# Seventeen antibody mutants against a *Flavobacterium branchiophilum* phage envelope protein

The target is a phage envelope protein from *Flavobacterium branchiophilum*; the sequence shown may be one domain of it.

Target sequence: MFTLNQIIVAHQEVKSAADFPFLMQNLFNIGVKSFETFVANGQTIYTGVAGFQLKTAPLYEALLVNQTTDSQLFMSKLKDHQQQKTDFPTFCSDCAKTGIAKWEVCLEQWTCTYFDSQGHNVLIENIPN

Starting antibody, heavy-chain and light-chain variable domains: VH: QVQLQESGPGLVAPSQSLSITCTVSGFSLTKSLVNWVRQPPGKGLEWLGMILGSGDTAYNSALKSRLSISKDNSKSQVFLKMNSLHTDDTARYYCARSKRFYMDYWGQGTTLTVSS VL: DIVLTQSPASLSASVGETVTITCRASGNIGNSLAWYQQKQGKSPQLLVYSASKLADGVPSRFSGSGSGTQYSLKINSLQPEDFGSYYCQHYRSTPWTFGGGTKLEIK

Predicted structure:
């Protein structure tokens, strides 16, 4: 099973959003099947085979996630972030304001799914490779 | 070997509900996803929604308030429900499998007519 | 929602000709584009996925190309069995959408 140090090493090879496919490959190679990042505190849960999981520490003070989802505004903010117009803390703030509570990356299917505070999916992206 | 077959009521009155069943074989509903697509007579294809292996769903934005997709993994069945039917809902309804969101196997489709 | 605009809406051509059908996306979809063929009275069939990859069993006279927002399906040396309707579909982000279709008719 993978360790927190292996996850840290996998992230060190990523320098920009353009390197995300390399991150996904590195995580997959160490046995990660998916990961979820929670907008409220930046915590990430990495899931492997047989339900094995590792959780990172929270990255920031809790953000209040809006109970109402604004899908159109969210998609605009996501586009900005993918174009490197916003950094990670700004994107998390945008997610919270637009009602996105977490996202999940599936490394086997190369997808990213965004969920509202009630667990309903708001957007499913097919990550280009 | 992979097969999908739709079955539905054929004729339904306006304002009623539609329920169509997609029965699948040759693959597991826990490892593949199923899309619903419709085609009005003489017109193009319209994606309605899908259900993933996980049970998560996604829907056509214009129809989301009227659509529900569910499944029974043990019976190898996927269900499409549409409420508040309109004559514009007259179409051939297809279910189609995807592993990576493009639809590689399609059912034969079933025709729904919405008429008083 | 990403809108796919196909052109032409209809096309007449003779057996042996080469034709090109285009699909234009309202936003960047990368390589997340598929093409389908639908013959009269039949279900659609996958032709191309990932913009340029041929599905199993599809003749090599079909080819897909494009990236970003502009895509093409090319059919070299048309055969009688190629006449029917063609649809592009994106799967970059939900909801998935189809283009309006192109009807290819025998001249």
């Amino acid at each position: 099973m993978f360790t927190l140090n292996q996850i840290i090493v996998a992230h060190q090879e990523v320098k920009s959003a353009a390197d995300f496919p390399f991150l996904m490959q590195n995580l997959f190679n160490i046995g990660v099947k998916s990961f979820e990042t929670f907008v409220a505190n930046g915590q990430t849960i990495y899931t492997g085979v047989a339900g094995f999981q590792l959780k990172t520490a929270p990255l920031y003070e809790a953000l209040l996630v809006n109970q109402t989802t604004d899908s159109q505004l969210f998609m605009s903010k996501l586009k900005d972030h993918q174009q490197q117009k916003t950094d990670f803390p700004t994107f998390c703030s945008d997610c919270a304001k637009t009602g996105i509570a977490k996202w999940e990356v599936c490394l086997e299917q190369w997808t990213c799914t965004y969920f509202d505070s009630q667990g309903h999916n708001v957007l499913i992206e097919n990550i280009p490779n | 070997q992979v097969q999908l077959q739709e079955s539905g009521p054929g004729l339904v009155a306006p304002s009623q509900s539609l329920s169509i069943t997609c029965t699948v074989s040759g693959f597991s509903l826990t490892k593949s996803l199923v899309n619903w697509v419709r085609q009005p007579p003489g017109k193009g294809l319209e994606w309605l929604g899908m259900i993933l292996g996980s049970g998560d769903t996604a829907y056509n934005s214009a129809l989301k308030s009227r659509l529900s997709i569910s499944k029974d993994n043990s019976k190898s069945q996927v269900f499409l429900k549409m409420n508040s039917l309109h004559t514009d809902d007259t179409a051939r309804y297809y279910c189609a499998r995807s592993k990576r969101f493009y639809m590689d196997y399609w059912g034969q489709g079933t025709t729904l007519t919405v008429s008083s | 929602d990403i809108v796919l605009t196909q052109s032409p809406a209809s096309l007449s051509a003779s057996v042996g000709e080469t034709v090109t059908i285009t699909c234009r996306a309202s936003g960047n979809i990368g390589n997340s584009l598929a093409w389908y063929q639908q013959k009269q009275g039949k279900s659609p069939q996958l032709l191309v996925y990932s913009a340029s990859k041929l599905a199993d069993g599809v003749p090599s006279r079909f080819s897909g190309s494009g990236s970003g927002t502009q895509y093409s399906l090319k059919i070299n040396s048309l055969q009688p069995e190629d006449f029917g309707s063609y649809y592009c579909q994106h799967y970059r982000s939900t909801p998935w959408t189809f283009g309006g279709g192109t009807k290819l008719e025998i001249k």

Every structure and every ranking below is computed, not measured, so whether any of these antibodies really binds is unknown.

## 1. Light-chain Arg92 to tyrosine

This mutant puts tyrosine in place of Arg92 in the third CDR loop of the light chain (residues are counted sequentially along each chain). It is inferior to the starting antibody by the score, so the start remains the running best. In the model, light-chain Arg92 forms a salt bridge with target Glu125, and its side chain also hydrogen-bonds to the backbone of target Asn126. Tyr92 keeps only the backbone-to-backbone hydrogen bond with Asn126 and the contact with target Pro128. The likely cost is that tyrosine, which is uncharged, makes no polar side-chain contact to replace the two that are lost.

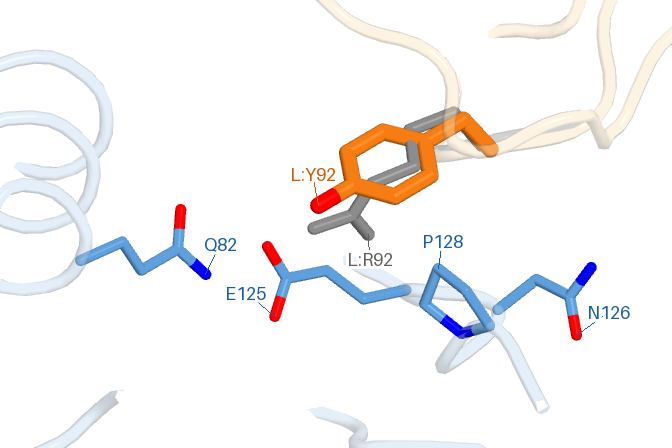
Tyrosine in place of light-chain Arg92, with the old side chain in gray, the new one in orange and target residues Gln82, Glu125, Asn126 and Pro128 in blue. Dashes in these pictures mark polar contacts in a single prediction; the discussion ignores those that don't recur across predictions.

## 2. Heavy-chain Leu52 to tryptophan, light-chain Arg92 to lysine, light-chain Thr94 to isoleucine

Three mutations arrive together: tryptophan in place of heavy-chain Leu52, in the second CDR loop, and lysine and isoleucine in place of light-chain Arg92 and Thr94, in the third. By the score the mutant is far inferior, and the running best is unchanged. Before the change, Leu52 sits against target Ile124, Arg92 holds Glu125 and Asn126, and Thr94 hydrogen-bonds to the backbone of Ile124 through both its own backbone and its side chain. The mutant has no reliable modelled pose, so there are no new contacts to read. Nor can the loss be assigned to any one of the three mutations.

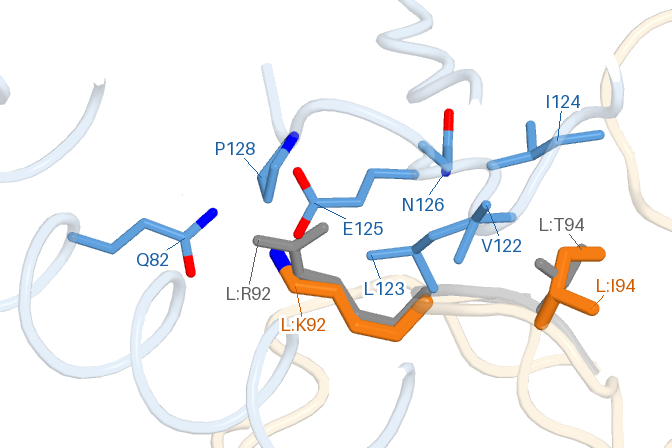
Lysine in place of light-chain Arg92 and isoleucine in place of light-chain Thr94, laid onto the earlier design's pose, with target residues including Ile124, Glu125 and Asn126.

## 3. Light-chain Gly30 to aspartate

Here aspartate takes the place of Gly30 in the first CDR loop of the light chain. The mutant is superior by the score and becomes the running best, so Asp30 is carried forward. Gly30 makes no steady contact with the target, whereas Asp30 reaches target Pro128. Light-chain Arg92 gives up its own contact with Pro128 in the same model. A plausible reading is that glycine simply has no side chain to offer here, and aspartate supplies one.

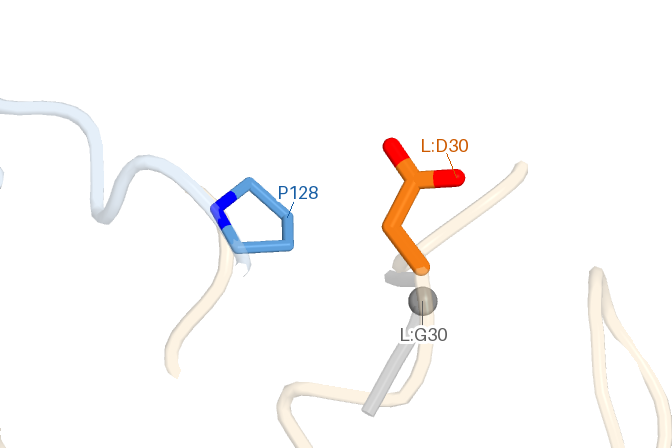
Aspartate in place of light-chain Gly30, beside target Pro128.

## 4. Heavy-chain Leu52 to proline

This mutant carries proline in place of heavy-chain Leu52, in the second CDR loop. It falls far below the running best by the score, and the Asp30 design stays in place. Leu52 rests on target Ile124, one nonpolar side chain against another. Proline is nonpolar too, so a change in polarity does not account for the drop. No dependable pose is modelled for the mutant, and the contacts leave the cause open.

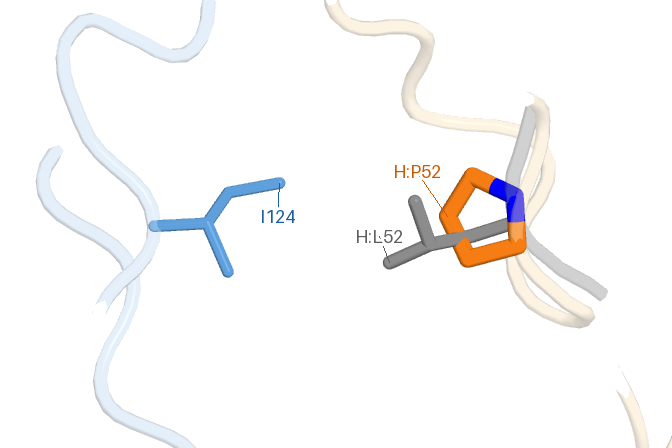
Proline in place of heavy-chain Leu52, near target Ile124.

## 5. Heavy-chain Thr57 to glutamate, heavy-chain Ala58 to phenylalanine, light-chain Tyr91 to histidine

The mutations are glutamate in place of Thr57 and phenylalanine in place of Ala58, neighbors in the heavy chain's second CDR loop, plus histidine in place of Tyr91 in the light chain's third. The mutant is far inferior by the score, and the running best holds. In that design the backbone of Thr57 hydrogen-bonds to target Asn121, Ala58 only grazes Ile124, and light-chain Tyr91 lies against Asn126. The mutant's pose is not predicted with confidence. Which mutation does the damage cannot be told, so this result is no verdict on an aromatic residue at position 58.

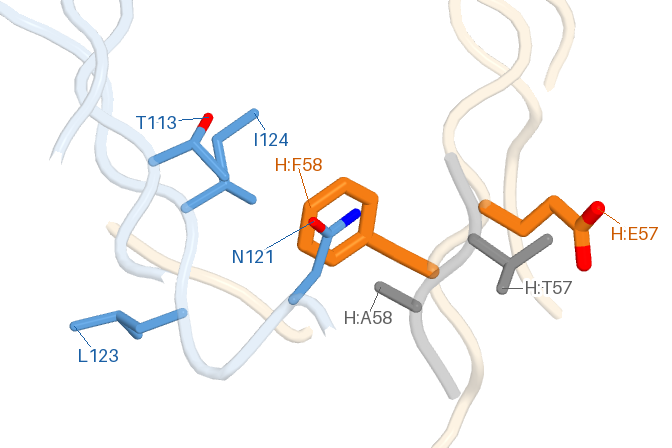
Phenylalanine in place of heavy-chain Ala58 and glutamate in place of heavy-chain Thr57, with target residues Thr113, Asn121, Leu123 and Ile124.

## 6. Heavy-chain Ala58 to tyrosine, light-chain Asp30 to serine, light-chain Ser93 to isoleucine

This mutant combines tyrosine in place of heavy-chain Ala58, serine in place of light-chain Asp30, and isoleucine in place of light-chain Ser93 in the third CDR loop. It is superior by the score, and all three mutations pass into the running best. Tyr58 hydrogen-bonds to target Asn121 and lies against Asn121, Leu123 and Ile124, where alanine had little reach. Ile93 keeps Ser93's contacts with Leu123 and Glu125 and adds Met75, on a target helix. Ser30 still touches Pro128.

Around them, heavy-chain Asp56 gains a contact with Asn121, while Leu52 loses most of its hold on Ile124. The gain probably comes from larger side chains covering more of the target, but the mutant alone does not divide the credit.

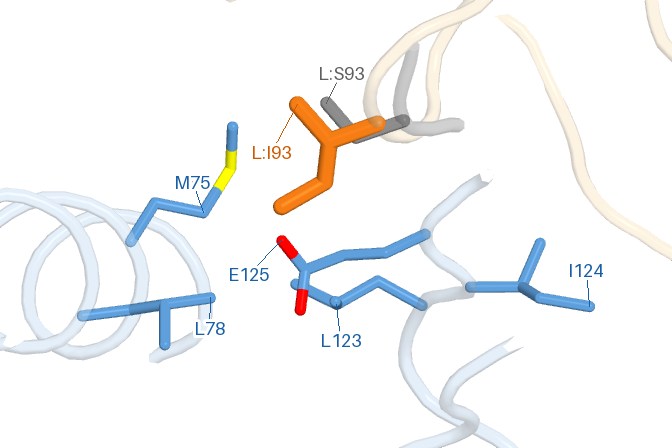
Isoleucine in place of light-chain Ser93, with target residues Met75, Leu78, Leu123, Ile124 and Glu125.

## 7. Heavy-chain Leu52 to proline, in the new background

Proline again replaces heavy-chain Leu52, now alongside Tyr58, Ser30 and Ile93. The mutant is far inferior by the score, and the running best does not change. This time Leu52 has little to lose, since it only brushes Ile124; Pro52 makes no steady contact at all. So small a loss of contact does not explain so large a drop. The effect may lie in the loop itself, but the model does not show it.

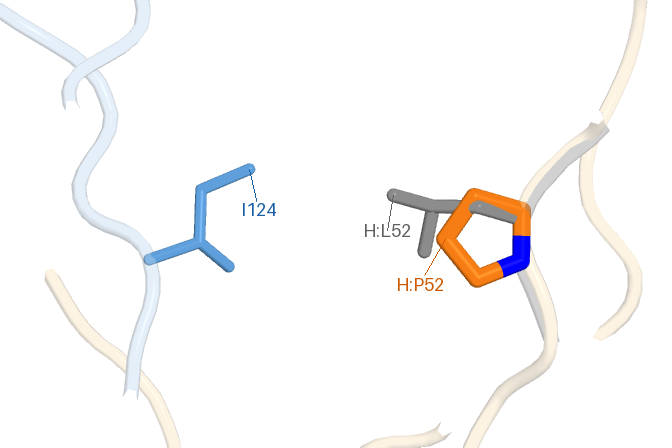
Proline in place of heavy-chain Leu52 in the newer design, near target Ile124.

## 8. Heavy-chain Tyr58 to valine

Valine stands in place of heavy-chain Tyr58. By the score this mutant is far inferior, so Tyr58 stays in the running best. Val58 still meets Ile124 but loses the hydrogen bond to Asn121 and the contacts with Asn121 and Leu123. The backbone hydrogen bond from neighboring Thr57 to Asn121 disappears as well, and Leu52's renewed contact with Ile124 does not make up for it. Valine is smaller than tyrosine and has no polar group in its side chain, which probably explains why it cannot serve both Asn121 and the nonpolar residues beside it.

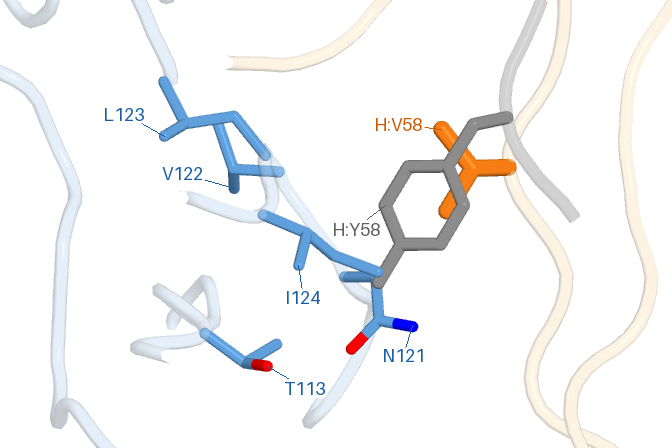
Valine in place of heavy-chain Tyr58, with target residues including Asn121, Leu123 and Ile124.

## 9. Heavy-chain Tyr58 to alanine

This mutant has alanine in place of heavy-chain Tyr58, restoring the starting residue while keeping Ser30 and Ile93. It is far inferior by the score, and the running best stands. Ala58 barely meets Ile124, the contacts with Asn121 and Leu123 are gone, and Asp56 lets go of Asn121. Leu52 moves back onto Ile124, without rescuing the score. Because only position 58 changes, the comparison isolates tyrosine's contribution: in this background, much of the predicted advantage depends on it.

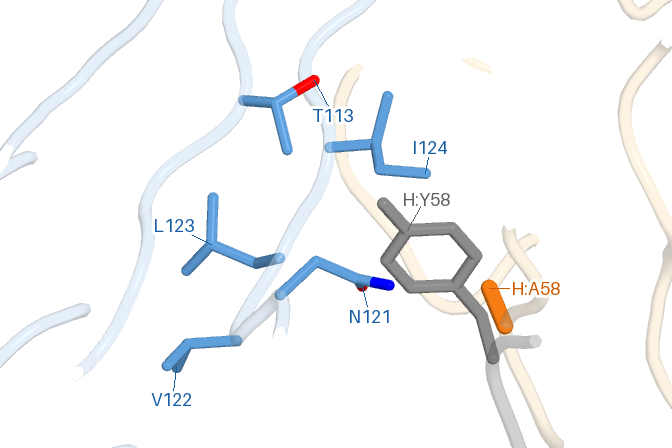
Alanine in place of heavy-chain Tyr58, with target residues including Asn121, Leu123 and Ile124.

## 10. Light-chain Arg92 to valine

Valine replaces light-chain Arg92. The mutant is far inferior by the score and is not carried forward. Val92 retains the backbone-to-backbone hydrogen bond with Asn126, but the salt bridge with Glu125, the side-chain hydrogen bond to Asn126's backbone and the contact with Pro128 all vanish. A nonpolar side chain can form neither of those polar contacts, which likely accounts for much of the loss. Nearby, Tyr91 leaves Asn126, and Asp56 takes over from Thr57 in hydrogen-bonding to Asn121.

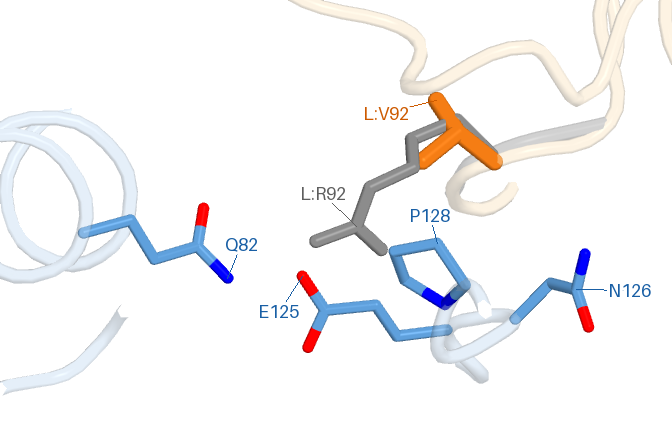
Valine in place of light-chain Arg92, with target residues Gln82, Glu125, Asn126 and Pro128.

## 11. Heavy-chain Asp56 to threonine, heavy-chain Arg100 to serine, light-chain Thr94 to leucine

Threonine replaces heavy-chain Asp56 in the second CDR loop, serine replaces heavy-chain Arg100 in the third, and leucine replaces light-chain Thr94. Together they give a mutant far inferior by the score, and the running best is kept. There, Asp56 touches Asn121, Arg100 hydrogen-bonds to Asn126 and to the backbone of target Gln109, and Thr94 is tied to the backbone of Ile124. All three sites are thus in use, yet without a trustworthy pose for the mutant the blame cannot be shared out.

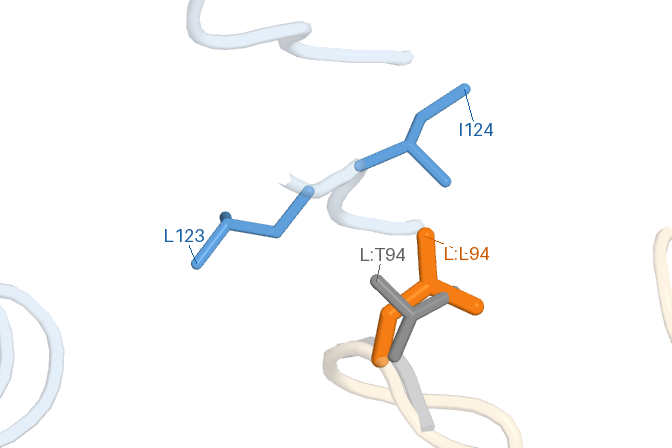
Leucine in place of light-chain Thr94, laid onto the earlier design's pose, with target residues Leu123 and Ile124.

## 12. Heavy-chain Phe101 to tyrosine

Tyrosine takes the place of heavy-chain Phe101, in the third CDR loop. Although small, the change leaves the mutant far inferior by the score, and Phe101 remains. The phenylalanine lies against target Thr111 and Asn126. Tyrosine keeps the aromatic ring and adds a polar hydroxyl, so the added group is the natural suspect. That is only an inference, because the mutant's pose is too uncertain to show what goes wrong.

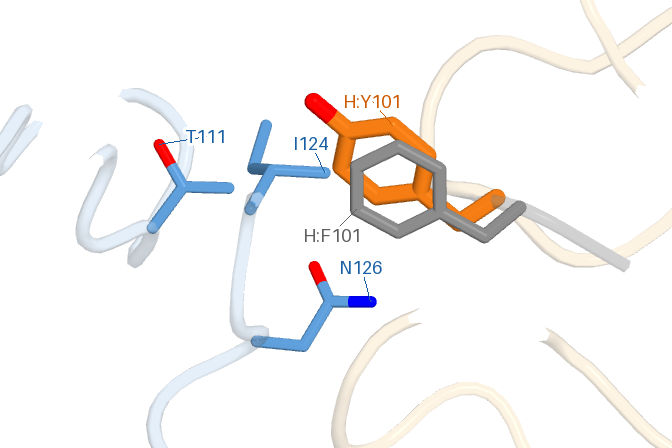
Tyrosine in place of heavy-chain Phe101, with target residues Thr111, Ile124 and Asn126.

## 13. Heavy-chain Thr57 to isoleucine, light-chain Ser32 to glycine, light-chain Thr94 to glycine

The three mutations are isoleucine in place of heavy-chain Thr57, and glycine in place of both light-chain Ser32, in the first CDR loop, and light-chain Thr94. The mutant is far inferior by the score, leaving the running best as it was. Ile57 keeps the hydrogen bond to Asn121, which comes from the backbone. Gly32 loses Ser32's hydrogen bond to Asn126, and Gly94 keeps only its backbone-to-backbone bond with Ile124. The two glycines, lacking side chains, plausibly account for part of the drop, but their shares cannot be separated.

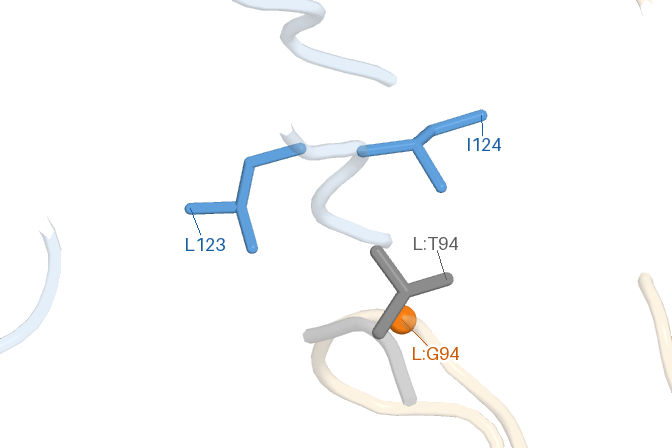
Glycine in place of light-chain Thr94, with target residues Leu123 and Ile124.

## 14. Light-chain Ile93 to serine

Serine replaces light-chain Ile93, restoring the starting residue at this one position. The mutant is inferior by the score, though not by the wide margin seen with alanine at heavy-chain position 58. Ile93 therefore stays. Ser93 touches Glu125 but no longer reaches Met75 or Leu123, and a new contact between heavy-chain Phe101 and Ile124 does not compensate. Serine is smaller and more polar, which probably suits those two nonpolar target residues less well.

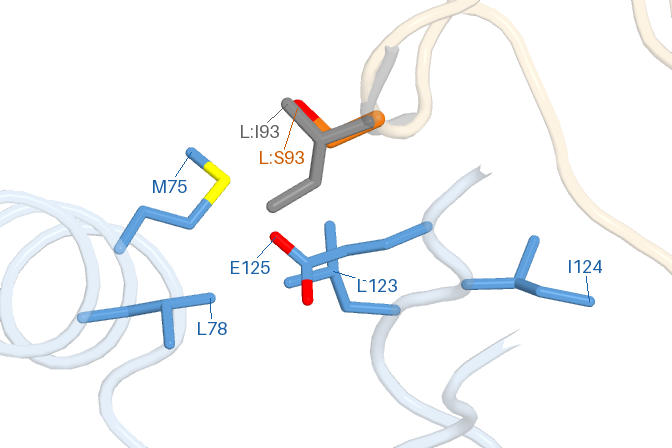
Serine in place of light-chain Ile93, with target residues including Met75, Leu123 and Glu125.

## 15. Heavy-chain Arg100 to serine, light-chain Ile93 to leucine, light-chain Thr94 to asparagine

This mutant has serine in place of heavy-chain Arg100, with leucine and asparagine in place of light-chain Ile93 and Thr94. It is far inferior by the score, and the running best is retained. The antibody is modelled in a different pose: Ser100 hydrogen-bonds to the backbone of target Glu108, Leu93 barely meets Val49, Ala50 and Gly51, and Asn94 pairs with Ala50 instead of Ile124. With the whole arrangement changed, the result says little about any single side chain.

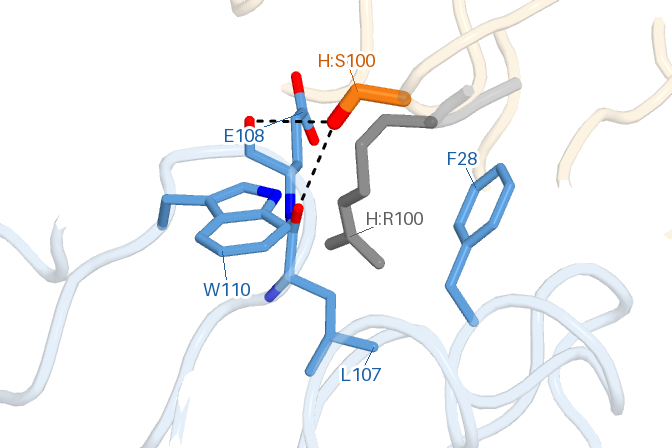
Serine in place of heavy-chain Arg100, with the old binder laid onto the new pose and target residues Phe28, Leu107, Glu108 and Trp110.

## 16. Heavy-chain Tyr58 to alanine, light-chain Tyr91 to serine, light-chain Ile93 to serine

Alanine replaces heavy-chain Tyr58, and serine replaces both light-chain Tyr91 and Ile93. The mutant is far inferior by the score, and the running best persists. The pose shifts, with heavy-chain Arg100 and Phe101 now meeting target Trp110. Ala58 and Ser93 lose the same contacts as they do singly, and each is unfavorable by itself. Ser91 swaps Tyr91's side-chain contact with Asn126 for a backbone hydrogen bond, but its own effect stays hidden.

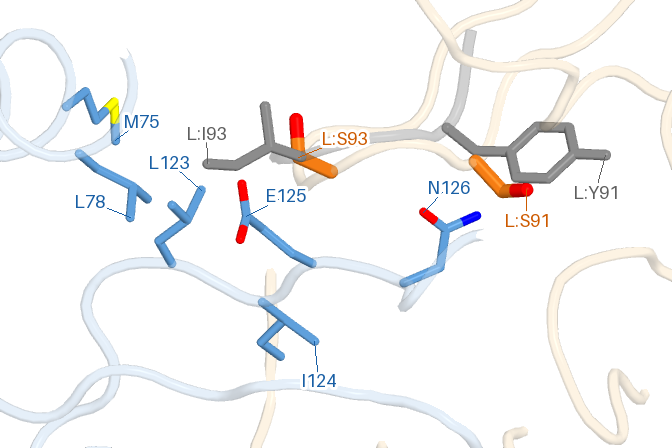
Serine in place of light-chain Ile93 and of light-chain Tyr91, with target residues including Met75, Leu123, Glu125 and Asn126.

## 17. Light-chain Arg92 to asparagine

Asparagine replaces light-chain Arg92. By the score this mutant is on a par with the running best, which is kept. Asn92 gives up the salt bridge with Glu125 but hydrogen-bonds to target Lys79, on a helix, and keeps the backbone-to-backbone bond with Asn126. The pose shifts, and Ser30 loses Pro128. The new polar contact may offset the lost ones, something neither tyrosine nor valine achieves here.

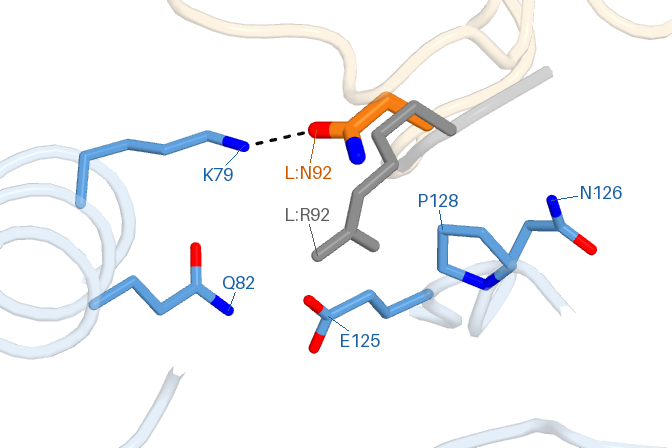
Asparagine in place of light-chain Arg92, with target residues including Lys79, Glu125, Asn126 and Pro128.

## The overall best

The best design is the sixth mutant, far superior to the start by the score. It differs by tyrosine in place of heavy-chain Ala58, serine in place of light-chain Gly30 and isoleucine in place of light-chain Ser93.

Final antibody, heavy-chain and light-chain variable domains: VH: QVQLQESGPGLVAPSQSLSITCTVSGFSLTKSLVNWVRQPPGKGLEWLGMILGSGDTYYNSALKSRLSISKDNSKSQVFLKMNSLHTDDTARYYCARSKRFYMDYWGQGTTLTVSS VL: DIVLTQSPASLSASVGETVTITCRASGNISNSLAWYQQKQGKSPQLLVYSASKLADGVPSRFSGSGSGTQYSLKINSLQPEDFGSYYCQHYRITPWTFGGGTKLEIK

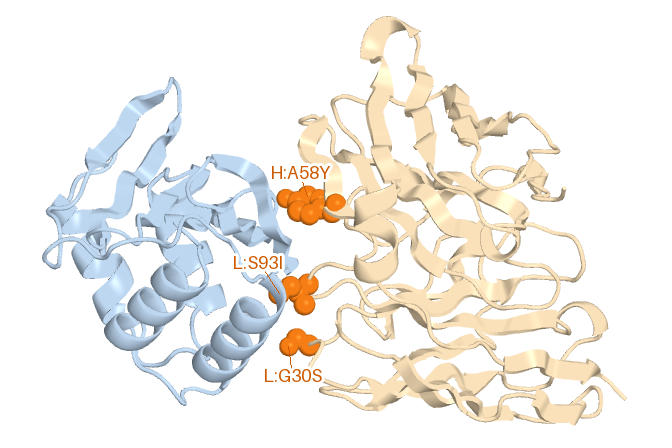
The whole final complex, with the target in pale blue, the antibody in pale orange and the side chains that differ from the start as orange spheres.

## What this target wants from a binder

The predictions favor an antibody that follows the target strand from Asn121 to Asn126 and reaches out to Met75 and Pro128. Heavy-chain position 58 matters most clearly: they favor a large side chain that is both aromatic and polar, tyrosine, over valine or alanine. Phenylalanine there is untested on its own. At light-chain position 93 they favor nonpolar isoleucine over serine, by a smaller margin.

Light-chain position 92 wants a side chain that finds a polar partner. Arginine and asparagine rank alike, so a positive charge is not strictly needed, while tyrosine and valine fall behind. At light-chain position 30, having a side chain appears to help: aspartate beats glycine, and serine works within the best combination, though it is never compared alone.

The predictions also favor keeping phenylalanine at heavy-chain position 101, even against tyrosine, and avoiding proline at heavy-chain position 52, for reasons the contacts do not reveal. Heavy-chain Asp56, Thr57 and Arg100 and light-chain Ser32, Tyr91 and Thr94 all touch the target in the best model. Every mutant that changes them ranks far lower, but always with several mutations at once, so keeping them is the cautious choice rather than a proven need.